The target is a 4'-phosphopantetheinyl transferase domain-containing protein from Gemmatimonadota.

Here is its sequence: MHGSGAASLGVMWRWRAITPDDADRNGRWRTGLAAHEINHALGLSMHAVRASYVAAREVLRSLVAEWAGTLPSAVRLERTPLGALYLPDYPLAGCSLSHTGGAVLATLRPNGPVGVDLETISRPIGDLDALIGTACTAHEQACLAALPPALRHRHFLTIWTGKEAVLKGLGLGLSVDPRDVAVHQVEQSPSSARWHRPRPGAADRWQLERIYEIPDHIATVAVPQCETLHRG

And here is the starting minibinder: MSEEEKEEEELEKEIDEFLEEVSEEKRKGPNEEVVKKFMESPPEQLMYRVRLALLVYKNGLSAPHDEDFKKNLANILIKYKEYLEKKK

Modelled complex:
């Protein structure tokens, strides 16, 4: 299973399922990756870890290559000191990548930052109450508590993917407390978020959008909100 | 014993279990800046941030699928144990 599309605000996306062949040392993925990625993947001992690494890099490279008119293996893809992916040859573009045990999702935005997060719906969360208490703002916790219990798991993942998408769009991750990102919802769909501790020059408000095409997953894309022209 | 001290002891057991499972590769290629920024958390919040990172890992949320997440977490946990030893 696979798919491609465009989210609003100029974000292109591509997803596919992870298969056992992605862990195969002689798999077709080798022709789509850079030499250092092939070498890294061959050093990963766990099949599931190798499969997700390979699939994620292949999908992102194929998306960028199609947009840029080049070969997937020729795309330069690097990481910042905080681990965020970027495209040295396309400095105005943003990219973001997320994967689970079953799927990968890549996004590309030609003219600005983008973040994405993907979570499996059917995977149990044994510590849901603890996650809500440690990851969510007081307002988010109140919203979750107001829902029927059967809906809390899925709604938590919606909030969580919103927070993670914003943090990835900022090029951050474990370095930031996710409670500093407040996710706002309309009709139980994430629509915007605010990062309460913005640095100078970094956007504090973000627009969120769901990608619904991926079976058994919640997927959220985040882009910075632009200042309005009404300041004028 | 306070409830916070009981939580800290339970967390230390989870940390020890995690570190016993991680191969010596846990020390190769961490994002040193990520570990540094994490440990700059206010001291009163550090335990809760460590607990959240372990909950994320334990429950298989997408952050654990990050290429360096497991290695960065291992190094964070080692630093946190050092912090706890200095508190005593």
């Amino acid at each position: 299973m696979h798919g491609s599309g465009a989210a609003s605000l100029g974000v292109m996306w591509r997803w596919r399922a992870i298969t056992p062949d992605d862990a195969d040392r002689n798999g077709r993925w080798r022709t789509g990756l850079a030499a250092h990625e092939i070498n890294h993947a061959l050093g990963l001992s766990m099949h599931a870890v190798r499969a997700s690494y390979v699939a994620a890099r292949e999908v992102l490279r194929s998306l960028v290559a199609e947009w840029a008119g080049t070969l997937p293996s020729a795309v330069r893809l690097e990481r910042t000191p905080l681990g965020a992916l970027y495209l040295p040859d396309y400095p105005l573009a943003g990219c973001s990548l997320s994967h689970t045990g079953g799927a990968v999702l890549a996004t590309l935005r030609p003219n600005g930052p983008v973040g994405v997060d993907l979570e499996t719906i059917s995977r149990p969360i044994g510590d849901l109450d603890a996650l809500i208490g440690t990851a969510c703002t007081a307002h988010e916790q109140a919203c979750l508590a107001a829902l029927p219990p059967a809906l809390r798991h899925r709604h938590f993942l919606t909030i969580w993917t919103g927070k993670e998408a914003v943090l990835k769009g900022l090029g951050l991750g474990l370095s930031v407390d996710p409670r500093d990102v407040a996710v706002h919802q309309v009709e139980q769909s994430p629509s915007s978020a605010r990062w309460h501790r913005p640095r100078p020059g970094a956007a504090d408000r973000w627009q969120l959008e769901r990608i619904y095409e991926i079976p058994d997953h919640i997927a959220t894309v985040a882009v910075p909100q632009c200042e309005t022209l009404h300041r004028g | 014993m306070s409830e916070e001290e009981k939580e800290e002891e339970e967390l230390e057991k989870e940390i020890d279990e995690f570190l016993e499972e991680v191969s010596e590769e846990k020390r190769k290629g961490p994002n040193e800046e990520v570990v540094k920024k994490f440990m700059e958390s206010p001291p009163e919040q550090l335990m809760y941030r460590v607990r959240l990172a372990l909950l994320v890992y334990k429950n298989g949320l997408s952050a654990p699928h990050d290429e360096d997440f497991k290695k960065n977490l291992a190094n964070i946990l080692i630093k946190y144990k050092e912090y706890l030893e200095k508190k005593k």

Every structure and outcome that follows comes from computation, with nothing measured at the bench.

We begin with V to I at position 34, in the binder's second helix, where valine rests against the target's L82 and L174. The mutation is predicted to be harmless. Isoleucine meets the same leucines, so its extra carbon seems to add little. Only mutations that rank higher are carried forward, and valine stays.

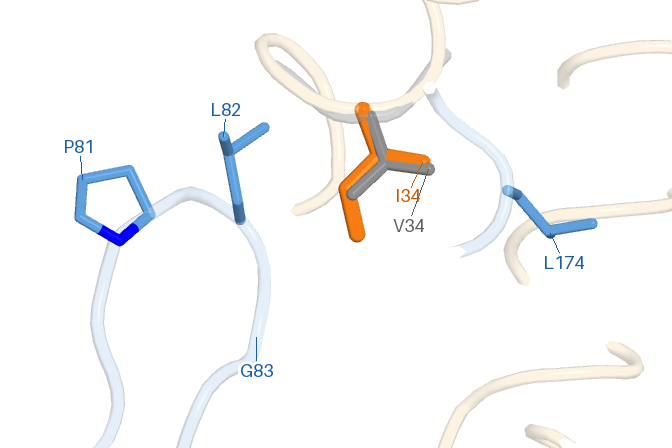
V to I at position 34, with the old side chain gray, the new one orange, and target residues, including L82 and L174, blue. Throughout, dashed lines are the polar contacts of just the one model drawn; a bond that most other predictions lack is treated as absent in the text.

Next is L to F at position 61, a binder loop residue nestled among target E119, L131, F156 and W160. The design ranks about the same. The ring also reaches target I125 and L157, but binder N59 loses touch with I125, so gains and losses may cancel.

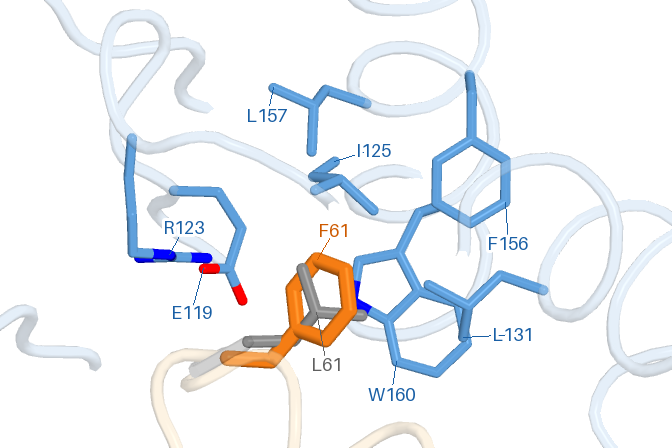
L to F at position 61, among target I125, L131, F156, L157 and W160.

Back in the second helix, we have F to V at position 38, where the ring lies against target L174. The ranking hardly moves. Valine still reaches L174, suggesting that a smaller hydrophobic group suffices.

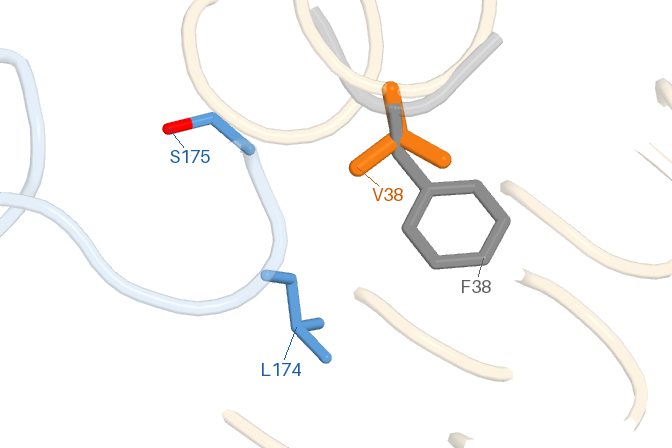
F to V at position 38, beside target L174 and S175.

The fourth trial combines N to W at position 31, E to Y at position 33 and R to Q at position 49. N31 grazes target P81 and G83, and E33 leans on P81 and L82. R49, in the binder's third helix, hydrogen-bonds to the target backbone at L174 and V176. Together, the mutations are predicted to be harmless. Tryptophan finds no lasting partner, tyrosine keeps the old contacts, and glutamine bonds to the backbone of target S175, perhaps standing in for arginine.

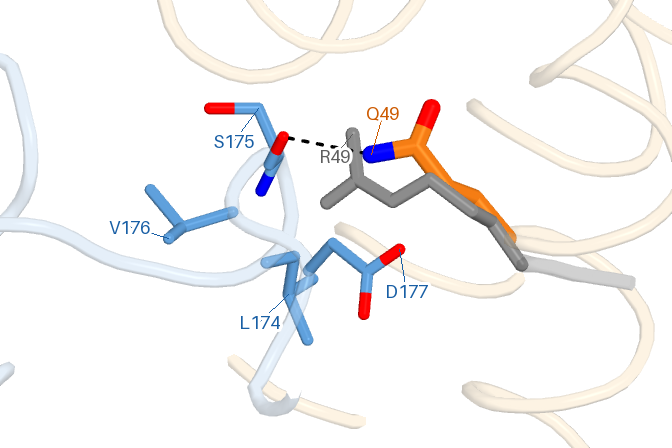
R to Q at position 49, alongside target L174 through D177.

Now take E to A at position 33, L to W at position 52 and K to M at position 58. E33 touches target P81 and L82. In the binder's third helix, L52 sits against target T134, A135 and P178, while K58 forms a salt bridge with target D127. This design ranks worse. Alanine keeps only P81, tryptophan trades A135 for W160 and L174, and uncharged methionine lets go of D127. Lost charge pairing or added bulk could be responsible.

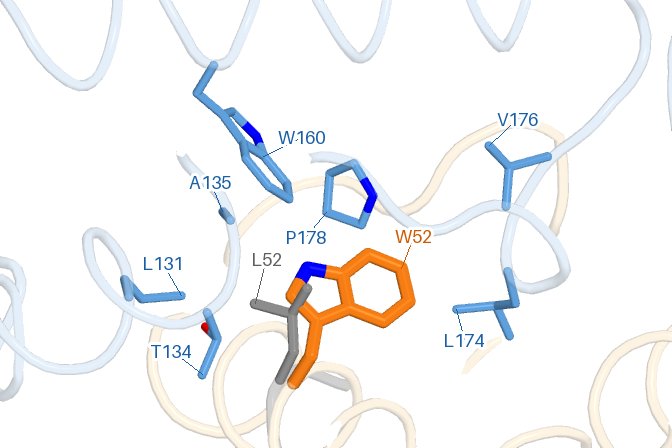
L to W at position 52, with target T134, A135, W160, L174 and P178.

The sixth trial brings Q to R at position 45 and Y to D at position 48, both in the third helix, plus I to V at position 76 in the fourth. Q45 brushes target D177 and R179, Y48 has no stable contact, and I76 just reaches target L174. The result is expected to be a stronger binder and becomes the best design so far. R45 forms salt bridges with target D177 and D180, despite the nearby positive R179 and R197. D48 pairs with target R179 and touches T134, while V76 remains peripheral. Matching this patch's mixed charges plausibly helps, though no single mutation can take the credit.

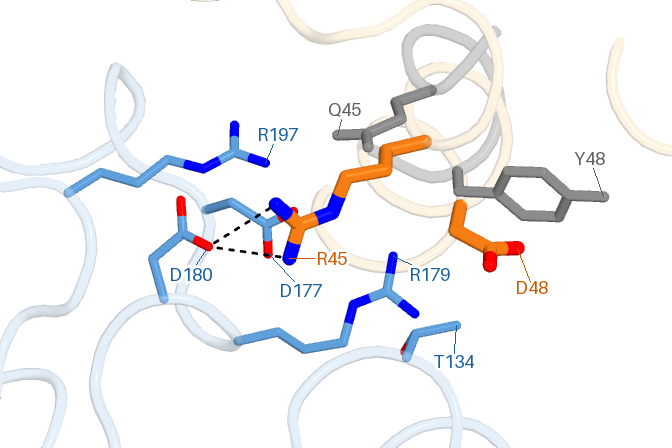
Q to R at position 45 and Y to D at position 48, with target T134, D177, R179 and D180.

On that new background comes H to F at position 65, a loop residue touching target H99. It ranks level with the best design so far. Phenylalanine settles against target L82, G83, A84, G171 and L172, while binder D66 takes up H99, apparently an even exchange.

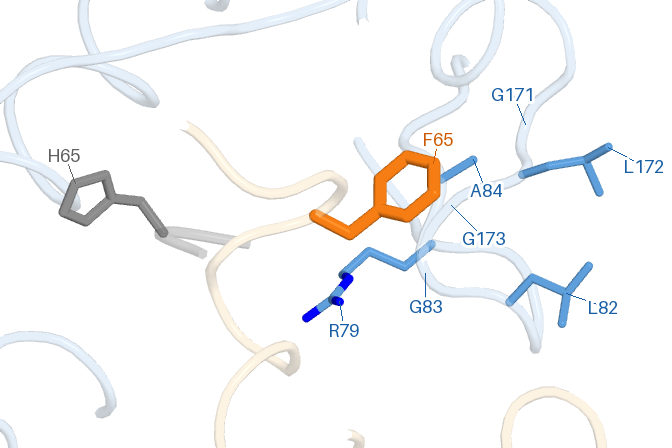
H to F at position 65, with the old binder overlaid on the new pose, near target L82, G83, A84 and L172.

Consider F to R at position 38, R to A at position 49 and E to I at position 67. F38 touches target L174, and R49 bonds to the backbone there. E67, in the binder loop, touches target Y53 and pairs with R57 and R79. The combination is predicted to be harmful. R38 takes over the backbone bonds, but A49 and I67 disengage, and binder D68 loses its bridge to target R79. Leaving those target arginines without acidic partners is one plausible cost.

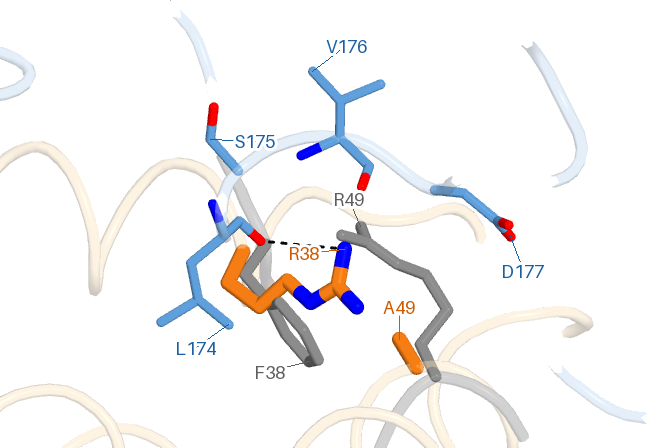
F to R at position 38 and R to A at position 49, beside target L174 through D177.

The ninth trial is R to H at position 45, where arginine bridges to target D177 and D180. The ranking is essentially unchanged. Histidine merely skims target R179 and R197, so those bridges appear dispensable.

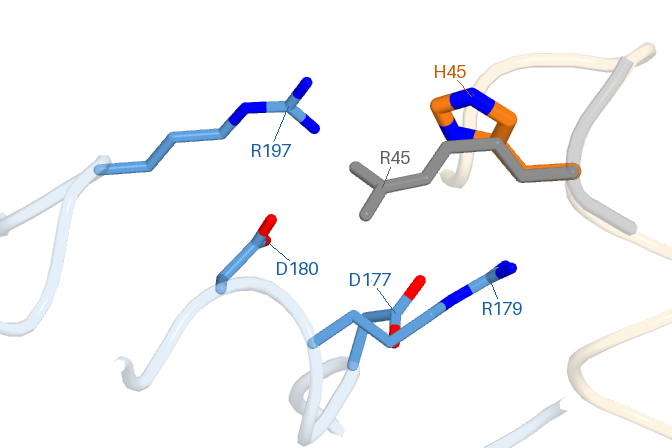
R to H at position 45, with target D177, R179, D180 and R197.

Then comes A to V at position 63, a loop residue in glancing contact with target E164. This is predicted to be helpful, and valine joins the best design so far. It only grazes target E164 and K168, so the contacts don't explain the gain. Its branched side chain might restrict the loop's shape.

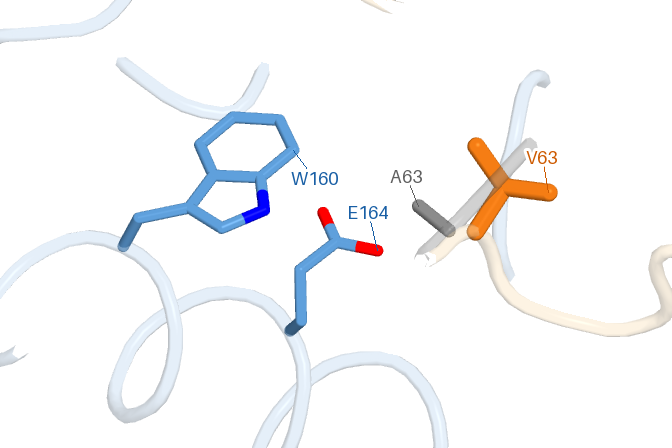
A to V at position 63, near target W160 and E164.

In the fourth helix, we try F to Q at position 69, where the ring lightly touches target L174. The design ranks lower. Glutamine makes no lasting contact, and binder K58 and N59 lose a salt bridge and a hydrogen bond, respectively, to target D127. The hydrophobic ring may help hold the binder in position.

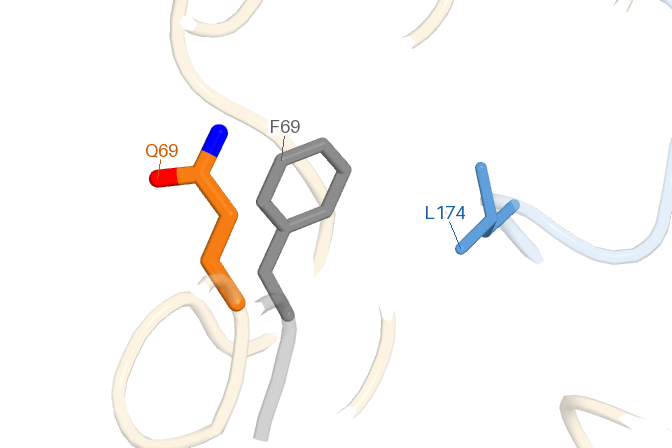
F to Q at position 69, near target L174.

The twelfth trial joins E to D at position 33, R to Y at position 51 and V to Y at position 63. E33 rests on target L82, R51 brushes target T134 from the third helix, and V63 grazes target E164 and K168. We get what is expected to be a weaker binder. The shorter aspartate loosens its contact, while Y51 reaches target A130 and Y63 meets target W160 and L174. New packing evidently guarantees nothing, and we cannot isolate the cause.

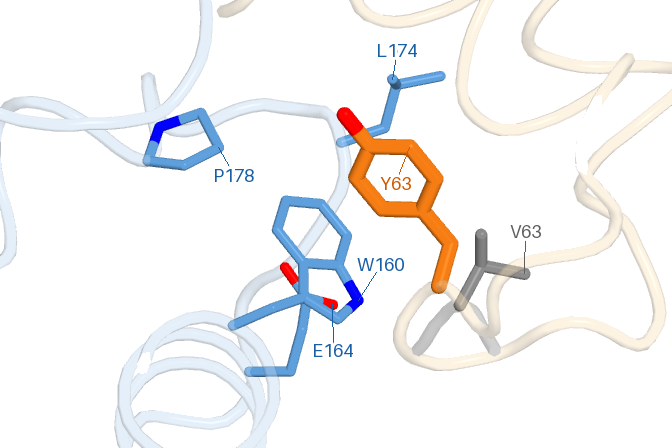
V to Y at position 63, among target W160, E164, L174 and P178.

What about P to A at position 64? This loop proline lies against target E164, K168 and G173. The mutation is predicted to be harmless. Alanine gives up those contacts, and binder D48 loses its bridge to target R179, so neither interaction looks essential.

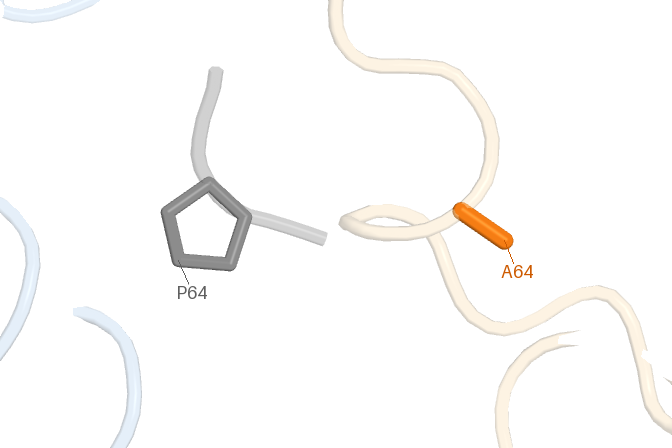
P to A at position 64, with the old binder overlaid on the new pose and no target residue near enough to draw.

Next we combine K to V at position 58, L to V at position 61 and D to A at position 68. K58 pairs with target D127, D68 pairs with target R79, and L61 fits against target E119, L131 and W160. This design ranks worse. Both bridges disappear, and the shorter V61 reaches only W160. Any of these losses could contribute.

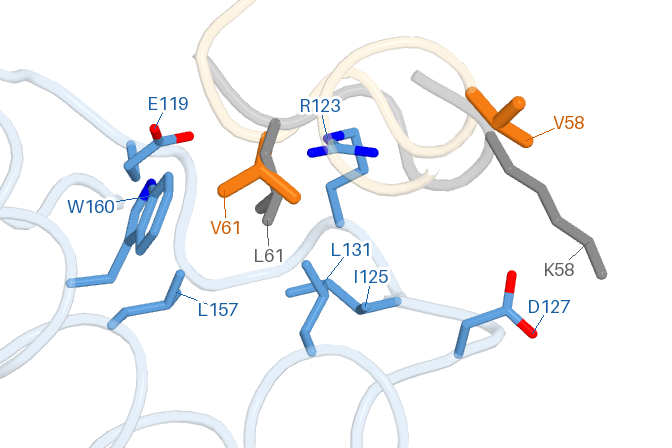
L to V at position 61 and K to V at position 58, with target E119, D127, L131 and W160.

The fifteenth trial is N to Y at position 59, in the third helix, where asparagine hydrogen-bonds with target R123, G126 and D127 and touches L131. The ranking holds steady. Tyrosine leaves L131 and lies along I125 through D127, keeping the same hydrogen-bond partners, which may be why it is tolerated.

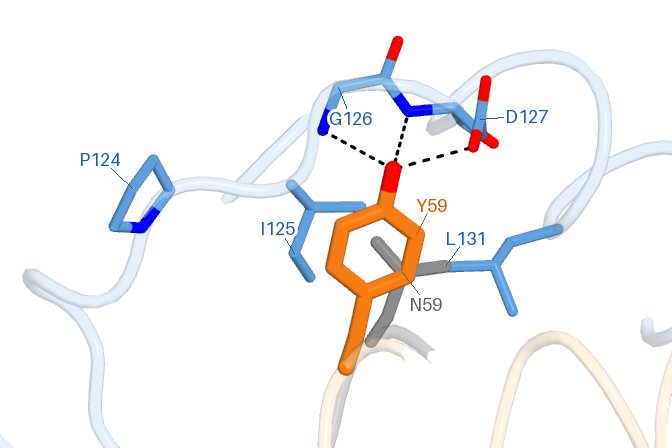
N to Y at position 59, beside target I125, G126, D127 and L131.

We return to the loop for L to D at position 61, where leucine contacts target E119, L131 and W160. The mutation is predicted to be harmful. Aspartate instead touches target T100 and R123 and hydrogen-bonds to G101 and T120. A negative charge probably suits neither the hydrophobic pocket nor the acidic E119 beside it.

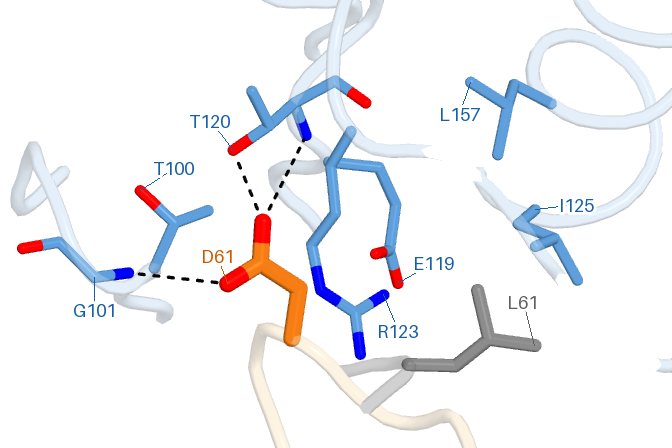
L to D at position 61, with target T100, G101, E119, T120 and R123.

Now we have K to R at position 37, where the second helix touches target S175 near the positive R199. This ranks about the same. Arginine preserves both the contact and the like-charge proximity, so presumably little changes.

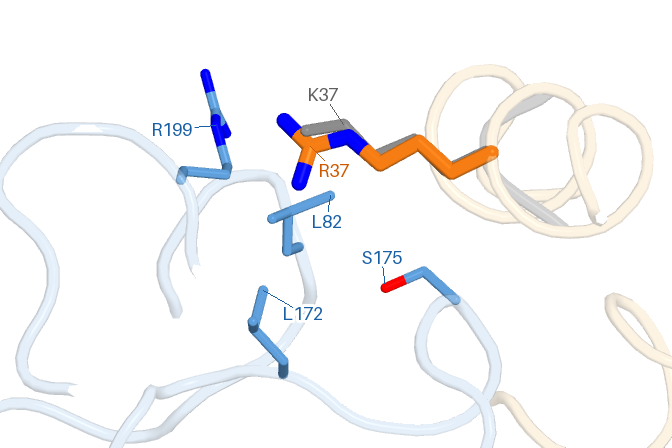
K to R at position 37, near target S175 and R199.

The best design overall therefore comes from the tenth trial and ranks higher than the start. It carries Q to R at position 45, Y to D at position 48, A to V at position 63 and I to V at position 76.

Its sequence is: MSEEEKEEEELEKEIDEFLEEVSEEKRKGPNEEVVKKFMESPPERLMDRVRLALLVYKNGLSVPHDEDFKKNLANVLIKYKEYLEKKK

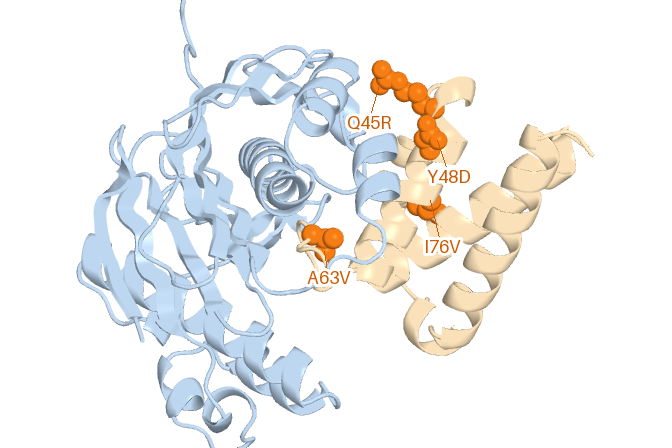
The whole final complex, with the target pale blue, the binder pale orange and side chains that differ from the start as orange spheres.

So what does this target want? The predictions favor a hydrophobic center, with binder L52, L55, V56 and L61 covering the surface around target L131 and W160. Position 61 accepts leucine or phenylalanine, but aspartate is one to avoid. Hydrophobic side chains at binder positions 34 and 38 cover target L174, with some freedom in size. Valine is favored over alanine at 63, and phenylalanine over glutamine at 69, although both make little direct contact.

Around that center, the favored designs offer hydrogen bonds from binder positions 49 and 59, a positive charge at 58 for target D127, and acids at 67 and 68 for the target's R57 and R79 patch. Stripping those charges looks unfavorable, though they are only ever replaced alongside other mutations. Binder R45, D48 and V76 are favored as a set, yet their new salt bridges can be lost without a predicted penalty. Above all, the predictions favor keeping the hydrophobic center filled and its polar border matched, and they give no consistent reward for bulk that simply adds contacts.